# Fitting a nanobody to a bacterial thioredoxin fold

The target, a thioredoxin family protein from Microbacteriaceae: MKLLFFASSFCEPCIQTRAVLDQASTLVPALTIAELDAVSHEAEAERAGIRSTPTVIVLDQDDAEVFRAEGVPTLNQVLVALAKAV

The starting nanobody: QVQLVESGGGSVQAGGSLRLSCAASGNTFSLYEMGWFRQGPGKEREGVASIFTRFGITYYTDSVKGRFTISQDNAKNTIYLQMNSLKPEDTAMYFCAGADGKWFRDLDPKVFKYWGRGTQVTVSS

In silico complex, binder last:
């Protein structure tokens, strides 16, 4: 299971999102997270259609997007999305 | 247990090119990120480039963007660093590094568990 987390510097909601994702990674050992600074990864952010940070995207095994949250997701939203990505 | 071996270092004139290789052996299935770090004379080790092997996403420090390209060959368990338009400031010992953690952030040296012995790159003016 793969998750893209687009973040930026000086971003309070990104701190909150990181805390949610830390909890999810503890509960789901197979979870792989790529935390991408949106400025440093401008090409990846553009291809993903990133309009703000934080943005969390969950990918299934074929790298298809099954979930996107703009802003801070809840732990439950992330866990449900990860279940769909199985 | 993962072992990393760098090769391809050497001396080159400014403006020249070099290609570094890093071959991984052992339990390579556990590597989720690989990258290149460098340490110049009297300087601290700094990140150069990394690749998130499962995502195929690359990262470059600003001073090498547009000049260096990191790539991987999974069939050979090898990553490469193509270094073009080399400058004297690129002179350093170059280290290959690998991480087995599943949460990747750009060039965070604290997550890299496996390190090669390094290969010297010297760029003369």
């Amino acid at each position: 299971m793969k998750l893209l987390f687009f973040a930026s510097s000086f971003c309070e909601p990104c701190i909150q999102t990181r805390a949610v994702l830390d909890q999810a990674s503890t509960l789901v050992p197979a979870l792989t997270i790529a935390e991408l600074d949106a400025v440093s990864h401008e090409a990846e952010a553009e291809r993903a259609g990133i309009r703000s940070t934080p943005t969390v995207i969950v990918l299934d095994q074929d790298d298809a997007e099954v979930f996107r949250a703009e802003g801070v997701p809840t732990l439950n939203q992330v866990l449900v999305a990860l279940a769909k990505a199985v | 247990q993962v072992q990393l071996v760098e090769s391809g270092g050497g001396s080159v004139q400014a403006g020249g090119s070099l290609r570094l290789s890093c071959a991984a052996s052992g339990n390579t299935f556990s590597l989720y990120e690989m990258g290149w770090f460098r340490q110049g004379p009297g300087k601290e080790r700094e990140g150069v480039a990394s690749i998130f092997t499962r995502f195929g996403i690359t990262y470059y420090t600003d001073s090498v963007k547009g000049r260096f390209t990191i790539s991987q060959d999974n069939a050979k368990n090898t990553i490469y660093l193509q270094m073009n338009s080399l400058k004297p400031e690129d002179t350093a010992m170059y280290f290959c590094a690998g991480a087995d953690g599943k949460w990747f952030r750009d060039l965070d040296p604290k997550v890299f568990k496996y390190w090669g012995r390094g290969t010297q790159v010297t760029v003369s003016s």

The site spanned target strand residues K2–F5 and L31–L36, helix residues R18, L21, D22, S25 and E44, and loop residues including P29, S40 and H41. The binder reached it with CDR2 (positions 52–59 here) and CDR3 (around 100–109). Numbering is sequential along each chain, without an antibody scheme.

All structures and binding outcomes were computed, and none was measured. Each candidate mutated the template, the best binder so far, and was compared with it.

## The rim and the CDR3 core

The first candidate combined R54→G, G101→S and P109→E, and was predicted to be beneficial. Binder position 54 hydrogen-bonded to target K2 through its backbone, so glycine kept the bond, while 101 and 109 had no lasting contacts before or after. Removing a positive charge near a lysine may have helped, but the mutations were not separated. All three entered the template.

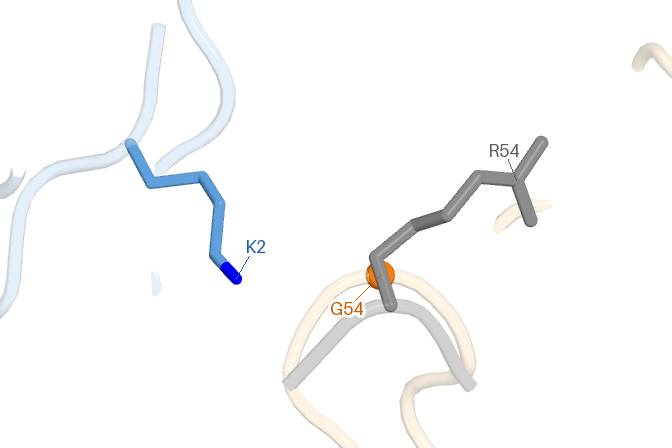
R54→G beside target K2, with the old side chain in gray, the new in orange and target residues in blue. Each close-up shows one of several predicted models, with close polar atoms joined by dashes; some don't hold up in repeat predictions, and the text doesn't count them.

F52→Y, W103→R and R105→Y underperformed badly in silico. The tryptophan had lain against target R18, L21, D22 and I33. Arginine formed salt bridges to D22 and E35, but left L21 and put its charge near R18. Meanwhile, Y105 gave up a salt bridge to E35, and Y52 traded I33 for L36. The new ion pairs apparently could not cover the losses.

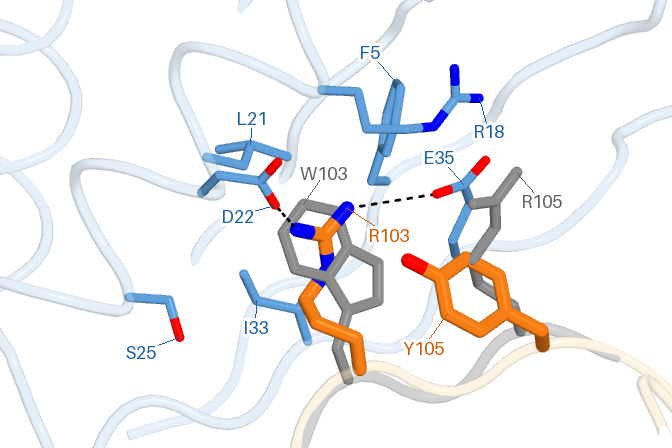
W103→R and R105→Y with target R18, L21, D22, I33 and E35.

Pairing K102→E with W103→Q was predicted to be strongly deleterious. The binder lost both a lysine that bonded to the backbone of target P29 and its broad tryptophan ring. No reliable binding arrangement emerged, so the new contacts could not be read.

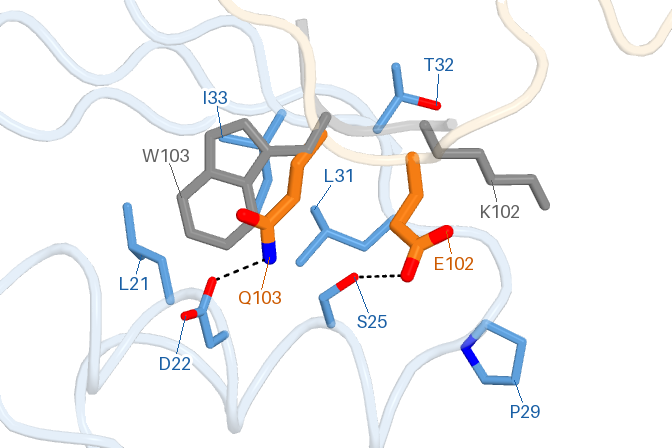
K102→E and W103→Q with target L21, D22, P29 and I33.

R105→Y with D106→T also fell far below the template in silico. T106 held target H41 much as aspartate had. Y105 hydrogen-bonded to target E35, but lacked the salt bridge and the packing on R18, suggesting that a neutral ring served this acidic spot poorly.

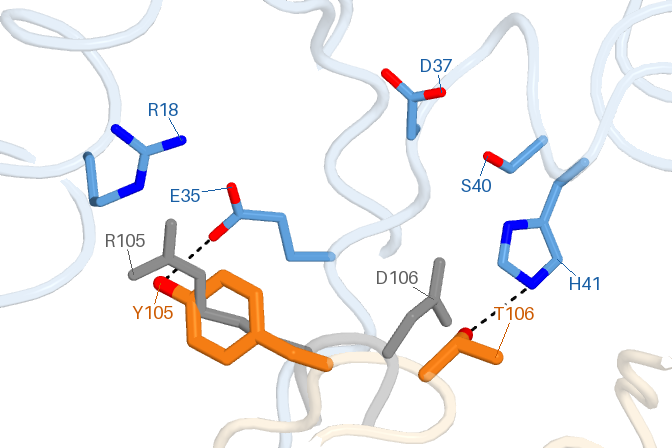
R105→Y and D106→T with target R18, E35 and H41.

## The strand edge and the helix beside it

The combination F52→L, Y59→F and F104→Y was predicted to be deleterious. Each position lost a target neighbor: I33, S40 and L36, respectively. Y104 kept the backbone hydrogen bonds to target I33 and E35, so thinner side-chain packing was a plausible cause.

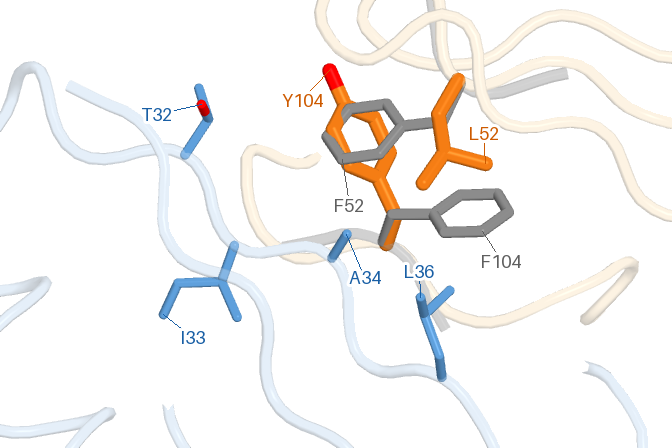
F104→Y and F52→L along target T32, I33, A34 and L36.

W103→F and D106→N underperformed by a wide margin in silico. Phenylalanine covered the tryptophan's patch and touched target F5 too, but had no ring NH to donate to E35. N106 still bonded to target H41, without packing against it. Hydrophobic coverage alone may not have been enough at 103.

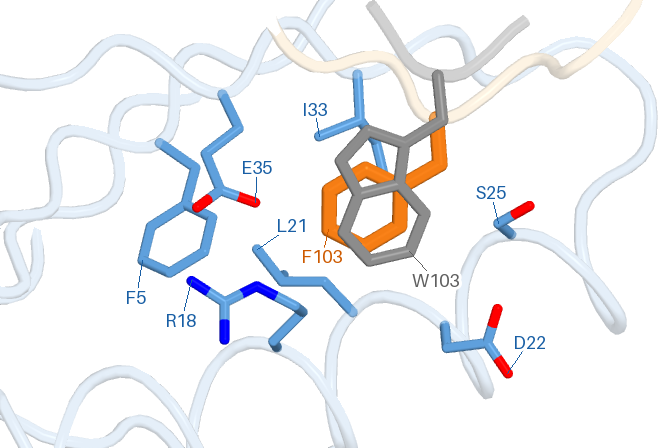
W103→F among target F5, R18, L21, D22, I33 and E35.

## Around the target's H41 and P29 loops

On its own, T58→P was predicted to be deleterious. Threonine had only grazed target H41, and proline grazed H41 and E44, which explained little. Proline's rigid backbone may have suited CDR2 poorly.

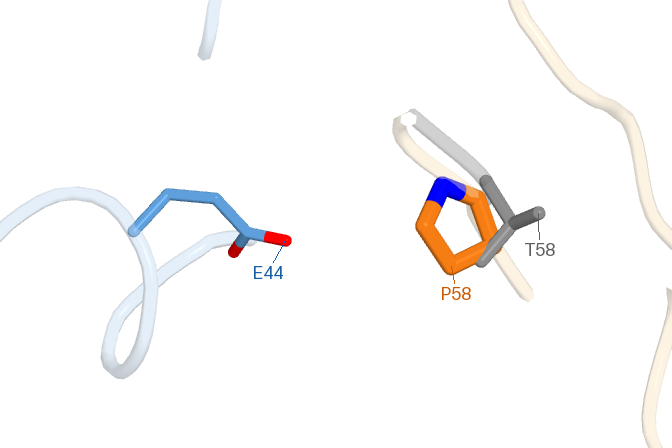
T58→P near target E44.

T58→P together with D106→S likewise underperformed in silico. P58 again brushed target H41, while serine lost the aspartate's hydrogen bond and packing there. Since proline had already fared poorly alone, this said little against serine.

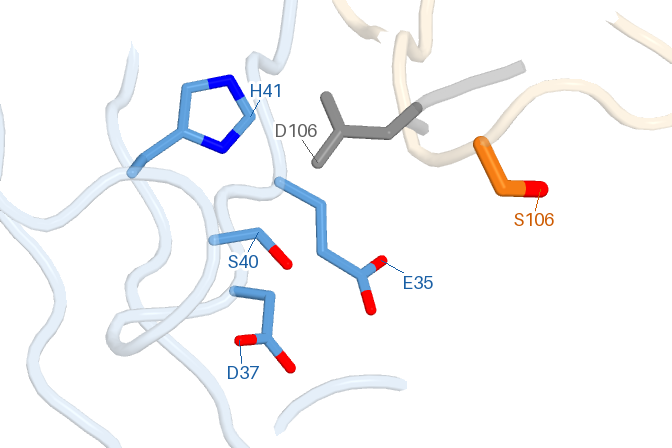
D106→S near target E35, D37, S40 and H41.

For K102→Y plus R105→K, the prediction was strongly deleterious. Y102 bonded to target S25 instead of the P29 backbone, and K105 kept the salt bridge to E35. The binder shifted, with F52 and F55 leaving target I33 and F104 leaving L36. The tyrosine's new partner may have drawn it out of place.

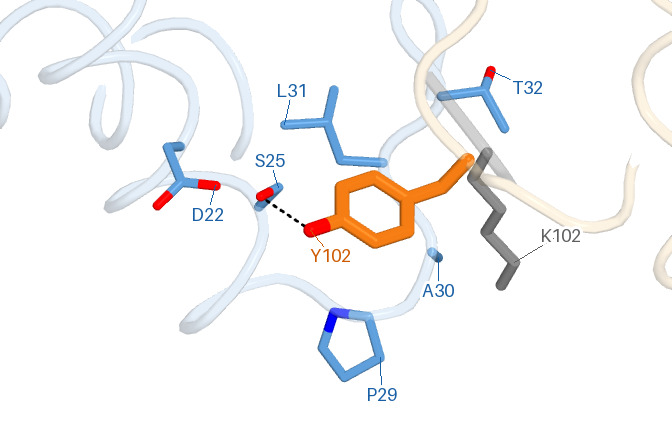
K102→Y with target S25, P29 and T32.

D100→T and D106→A outperformed the template in silico. Position 100 had no stable target contact either way, and alanine dropped the aspartate's hold on target H41, which now bonded to the backbone of binder T58. Shedding two negative charges may have suited an acidic target. Both mutations were carried forward.

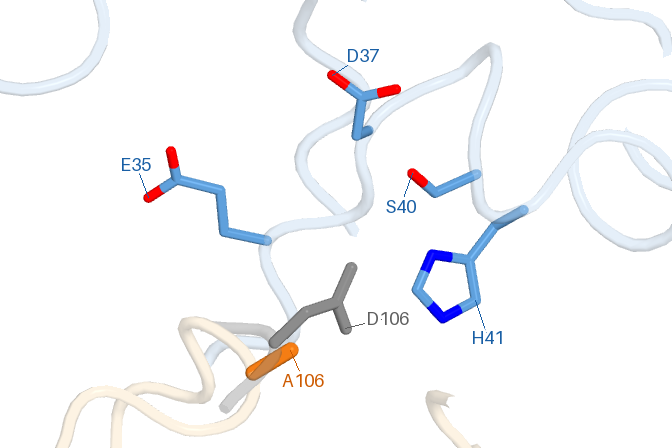
D106→A near target E35, D37, S40 and H41.

## Across the face of the strands

A candidate carrying Y32→H, in CDR1, and F52→I was predicted to be highly deleterious. Binder Y32 had just skimmed target T32, whereas F52 had rested on T32, I33 and A34. Neither replacement kept steady contact, and the T58 bond to target H41 vanished. Isoleucine probably lacked the ring's reach.

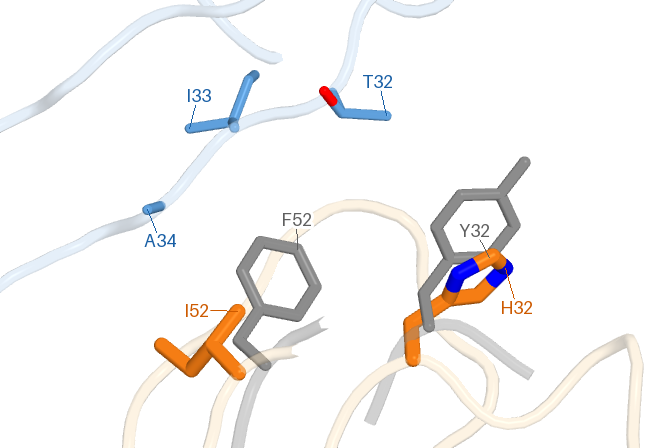
F52→I and Y32→H opposite target T32, I33 and A34.

F55→Y, T58→Y and Y59→T together underperformed in silico. Y55 added hydrogen bonds to target L3 and T32, and T59 bonded to H41. However, position 58 lost its backbone bond to H41 and 59 lost its packing on S40, which may have outweighed the additions.

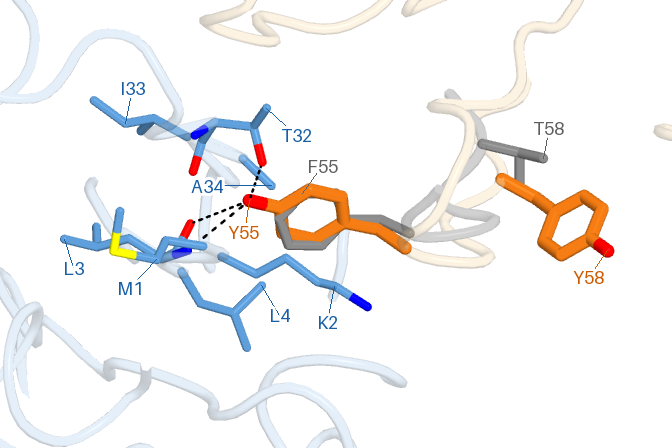
F55→Y and T58→Y, with target K2, L3, L4, T32 and A34.

The predicted effect of F52→I, T58→H and F104→H was severely deleterious. I52 scarcely reached target A34, and H58 lost the bond to H41. H104 preserved its backbone bonds but no longer packed on A34 or L36. A new bond from binder K65 to the backbone of target S40 apparently did not compensate.

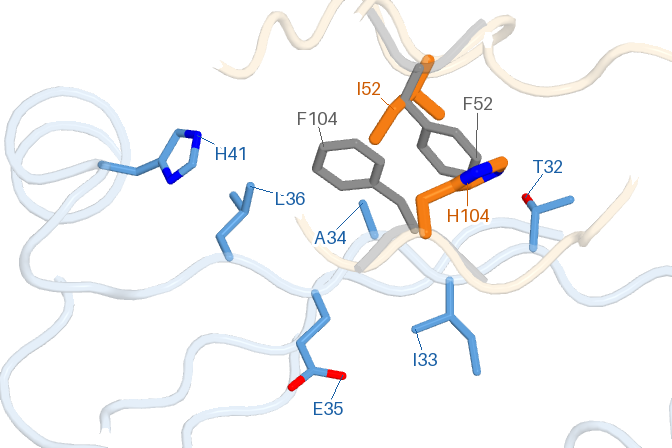
F104→H and F52→I with target T32, I33, A34 and L36.

F104→L alone was predicted to be beneficial. Leucine kept the backbone bonds to target I33 and E35 and packed on T32 instead of A34 and L36. Binder W103 gained target F5 and I57 gained E44, although the T58–H41 bond and R105's packing on R18 were lost. A smaller hydrophobic side chain may have let its neighbors settle closer. L104 joined the template.

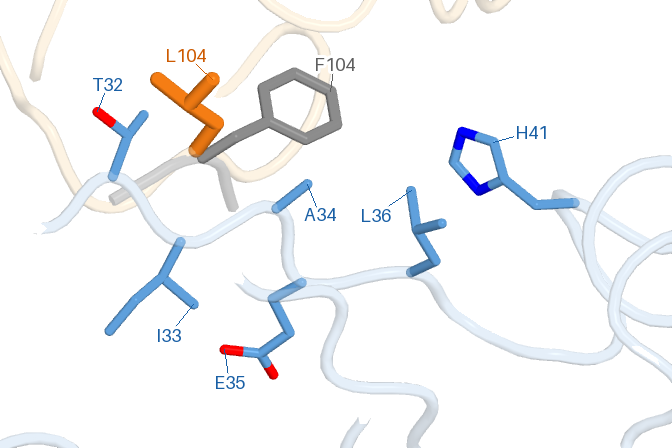
F104→L against target T32, I33, A34, E35 and L36.

## Side chains along CDR3 and CDR2

With K102→N and L104→N, the binder underperformed in silico. The backbone bonds to the target strand survived, but N102 reached the backbone of L31 rather than P29, and N104 no longer packed on T32. Short polar side chains seemed a poorer fit here.

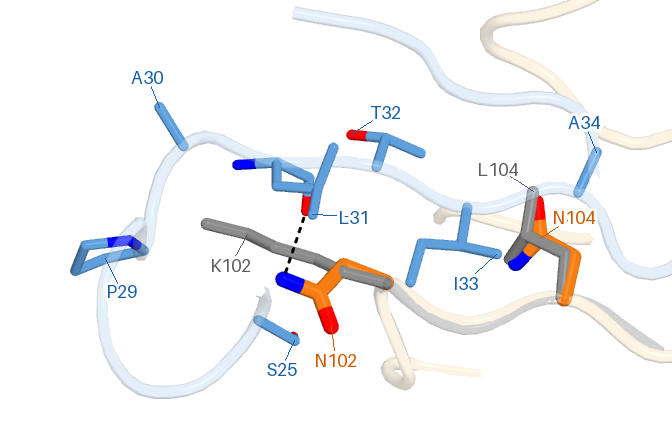
K102→N and L104→N with target P29, L31, T32 and I33.

Y59→L with W103→L was predicted to be sharply deleterious. L59 still touched target H41, but L103 retained only I33, abandoning F5, R18, L21, D22 and the hydrogen bond to E35. Leucine was probably too small for the tryptophan's space.

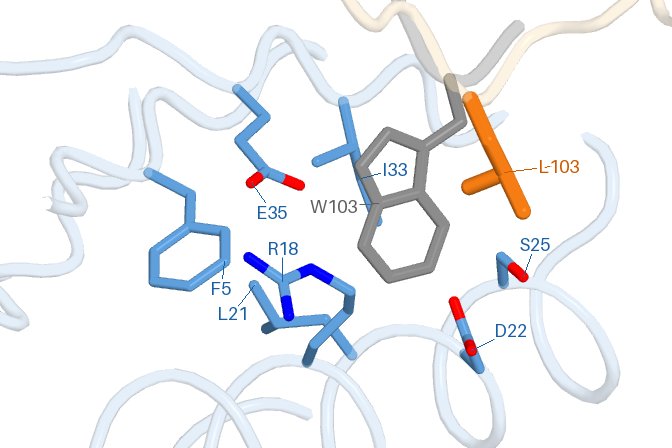
W103→L among target F5, R18, L21, D22, I33 and E35.

Y59→T and W103→Y underperformed in silico, though less drastically. T59 bonded to target H41. Y103 kept L21, I33 and a hydrogen bond to E35, but lost F5, R18 and D22. An aromatic ring with a donor appeared to replace tryptophan only in part.

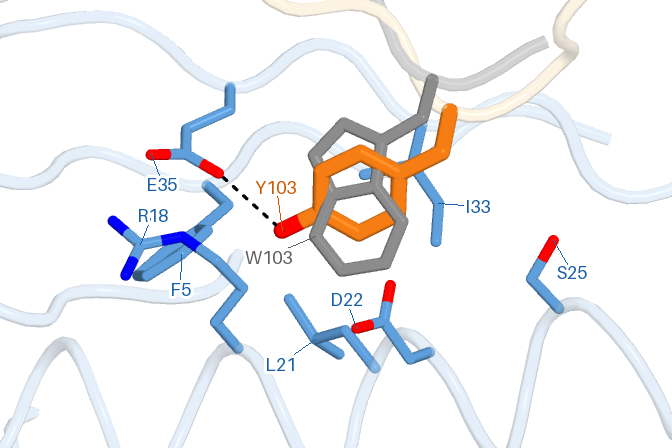
W103→Y with target F5, R18, L21, D22, I33 and E35.

By itself, F55→Y was predicted to be neutral. The ring stayed on target K2, L4, T32 and A34, with new hydrogen bonds to L3 and T32. These may only have repaid the cost of taking a hydroxyl out of water. The template kept F55.

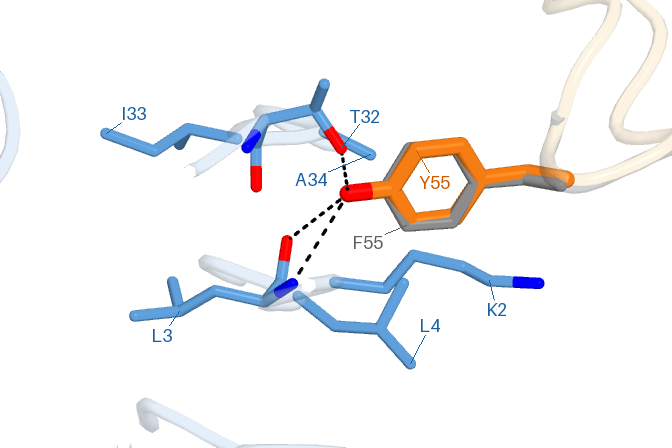
F55→Y with target K2, L3, L4, T32 and A34.

## What this target wants

The best design carried R54→G, D100→T, G101→S, F104→L, D106→A and P109→E. It far outperformed the starting nanobody in silico, with a confidently predicted interface.

Its sequence: QVQLVESGGGSVQAGGSLRLSCAASGNTFSLYEMGWFRQGPGKEREGVASIFTGFGITYYTDSVKGRFTISQDNAKNTIYLQMNSLKPEDTAMYFCAGATSKWLRALDEKVFKYWGRGTQVTVSS

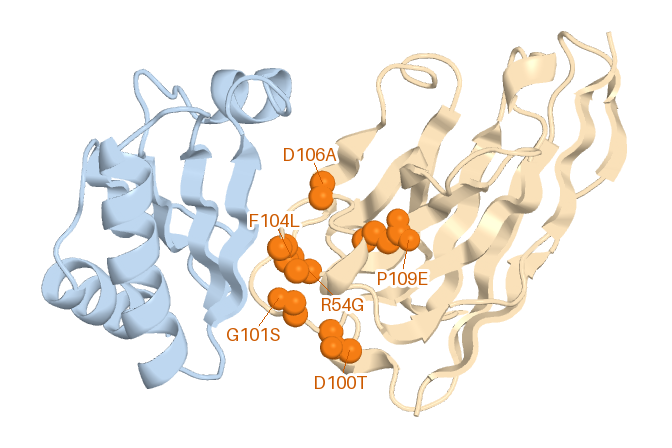
The final complex, with the target in pale blue, the binder in pale orange and side chains that differ from the start as orange spheres.

The predictions favored a CDR3 whose backbone, at 102 and 104, pairs with target I33 and E35. Between them, tryptophan at 103 covered the patch between strand and helix while donating a hydrogen bond to E35. Every candidate replacing it underperformed, though each carried other mutations too. Leucine was preferred to phenylalanine at 104, and the better designs kept K102 reaching the target's P29 backbone and R105 beside E35.

In CDR2, the predictions favored aromatic rings: F52 on target A34, phenylalanine or tyrosine at 55 over K2, L4 and T32, and Y59 against H41. Hydrophobic I57 lay on target L36 and E44. Small residues sufficed at binder positions 54 and 106.

The predictions argued against proline at 58 and, less directly, against smaller aliphatic residues at 52, polar ones at 104 and tyrosine at 105. Extra hydrogen bonds or salt bridges did not ensure better predicted binding, especially when packing was lost to make them.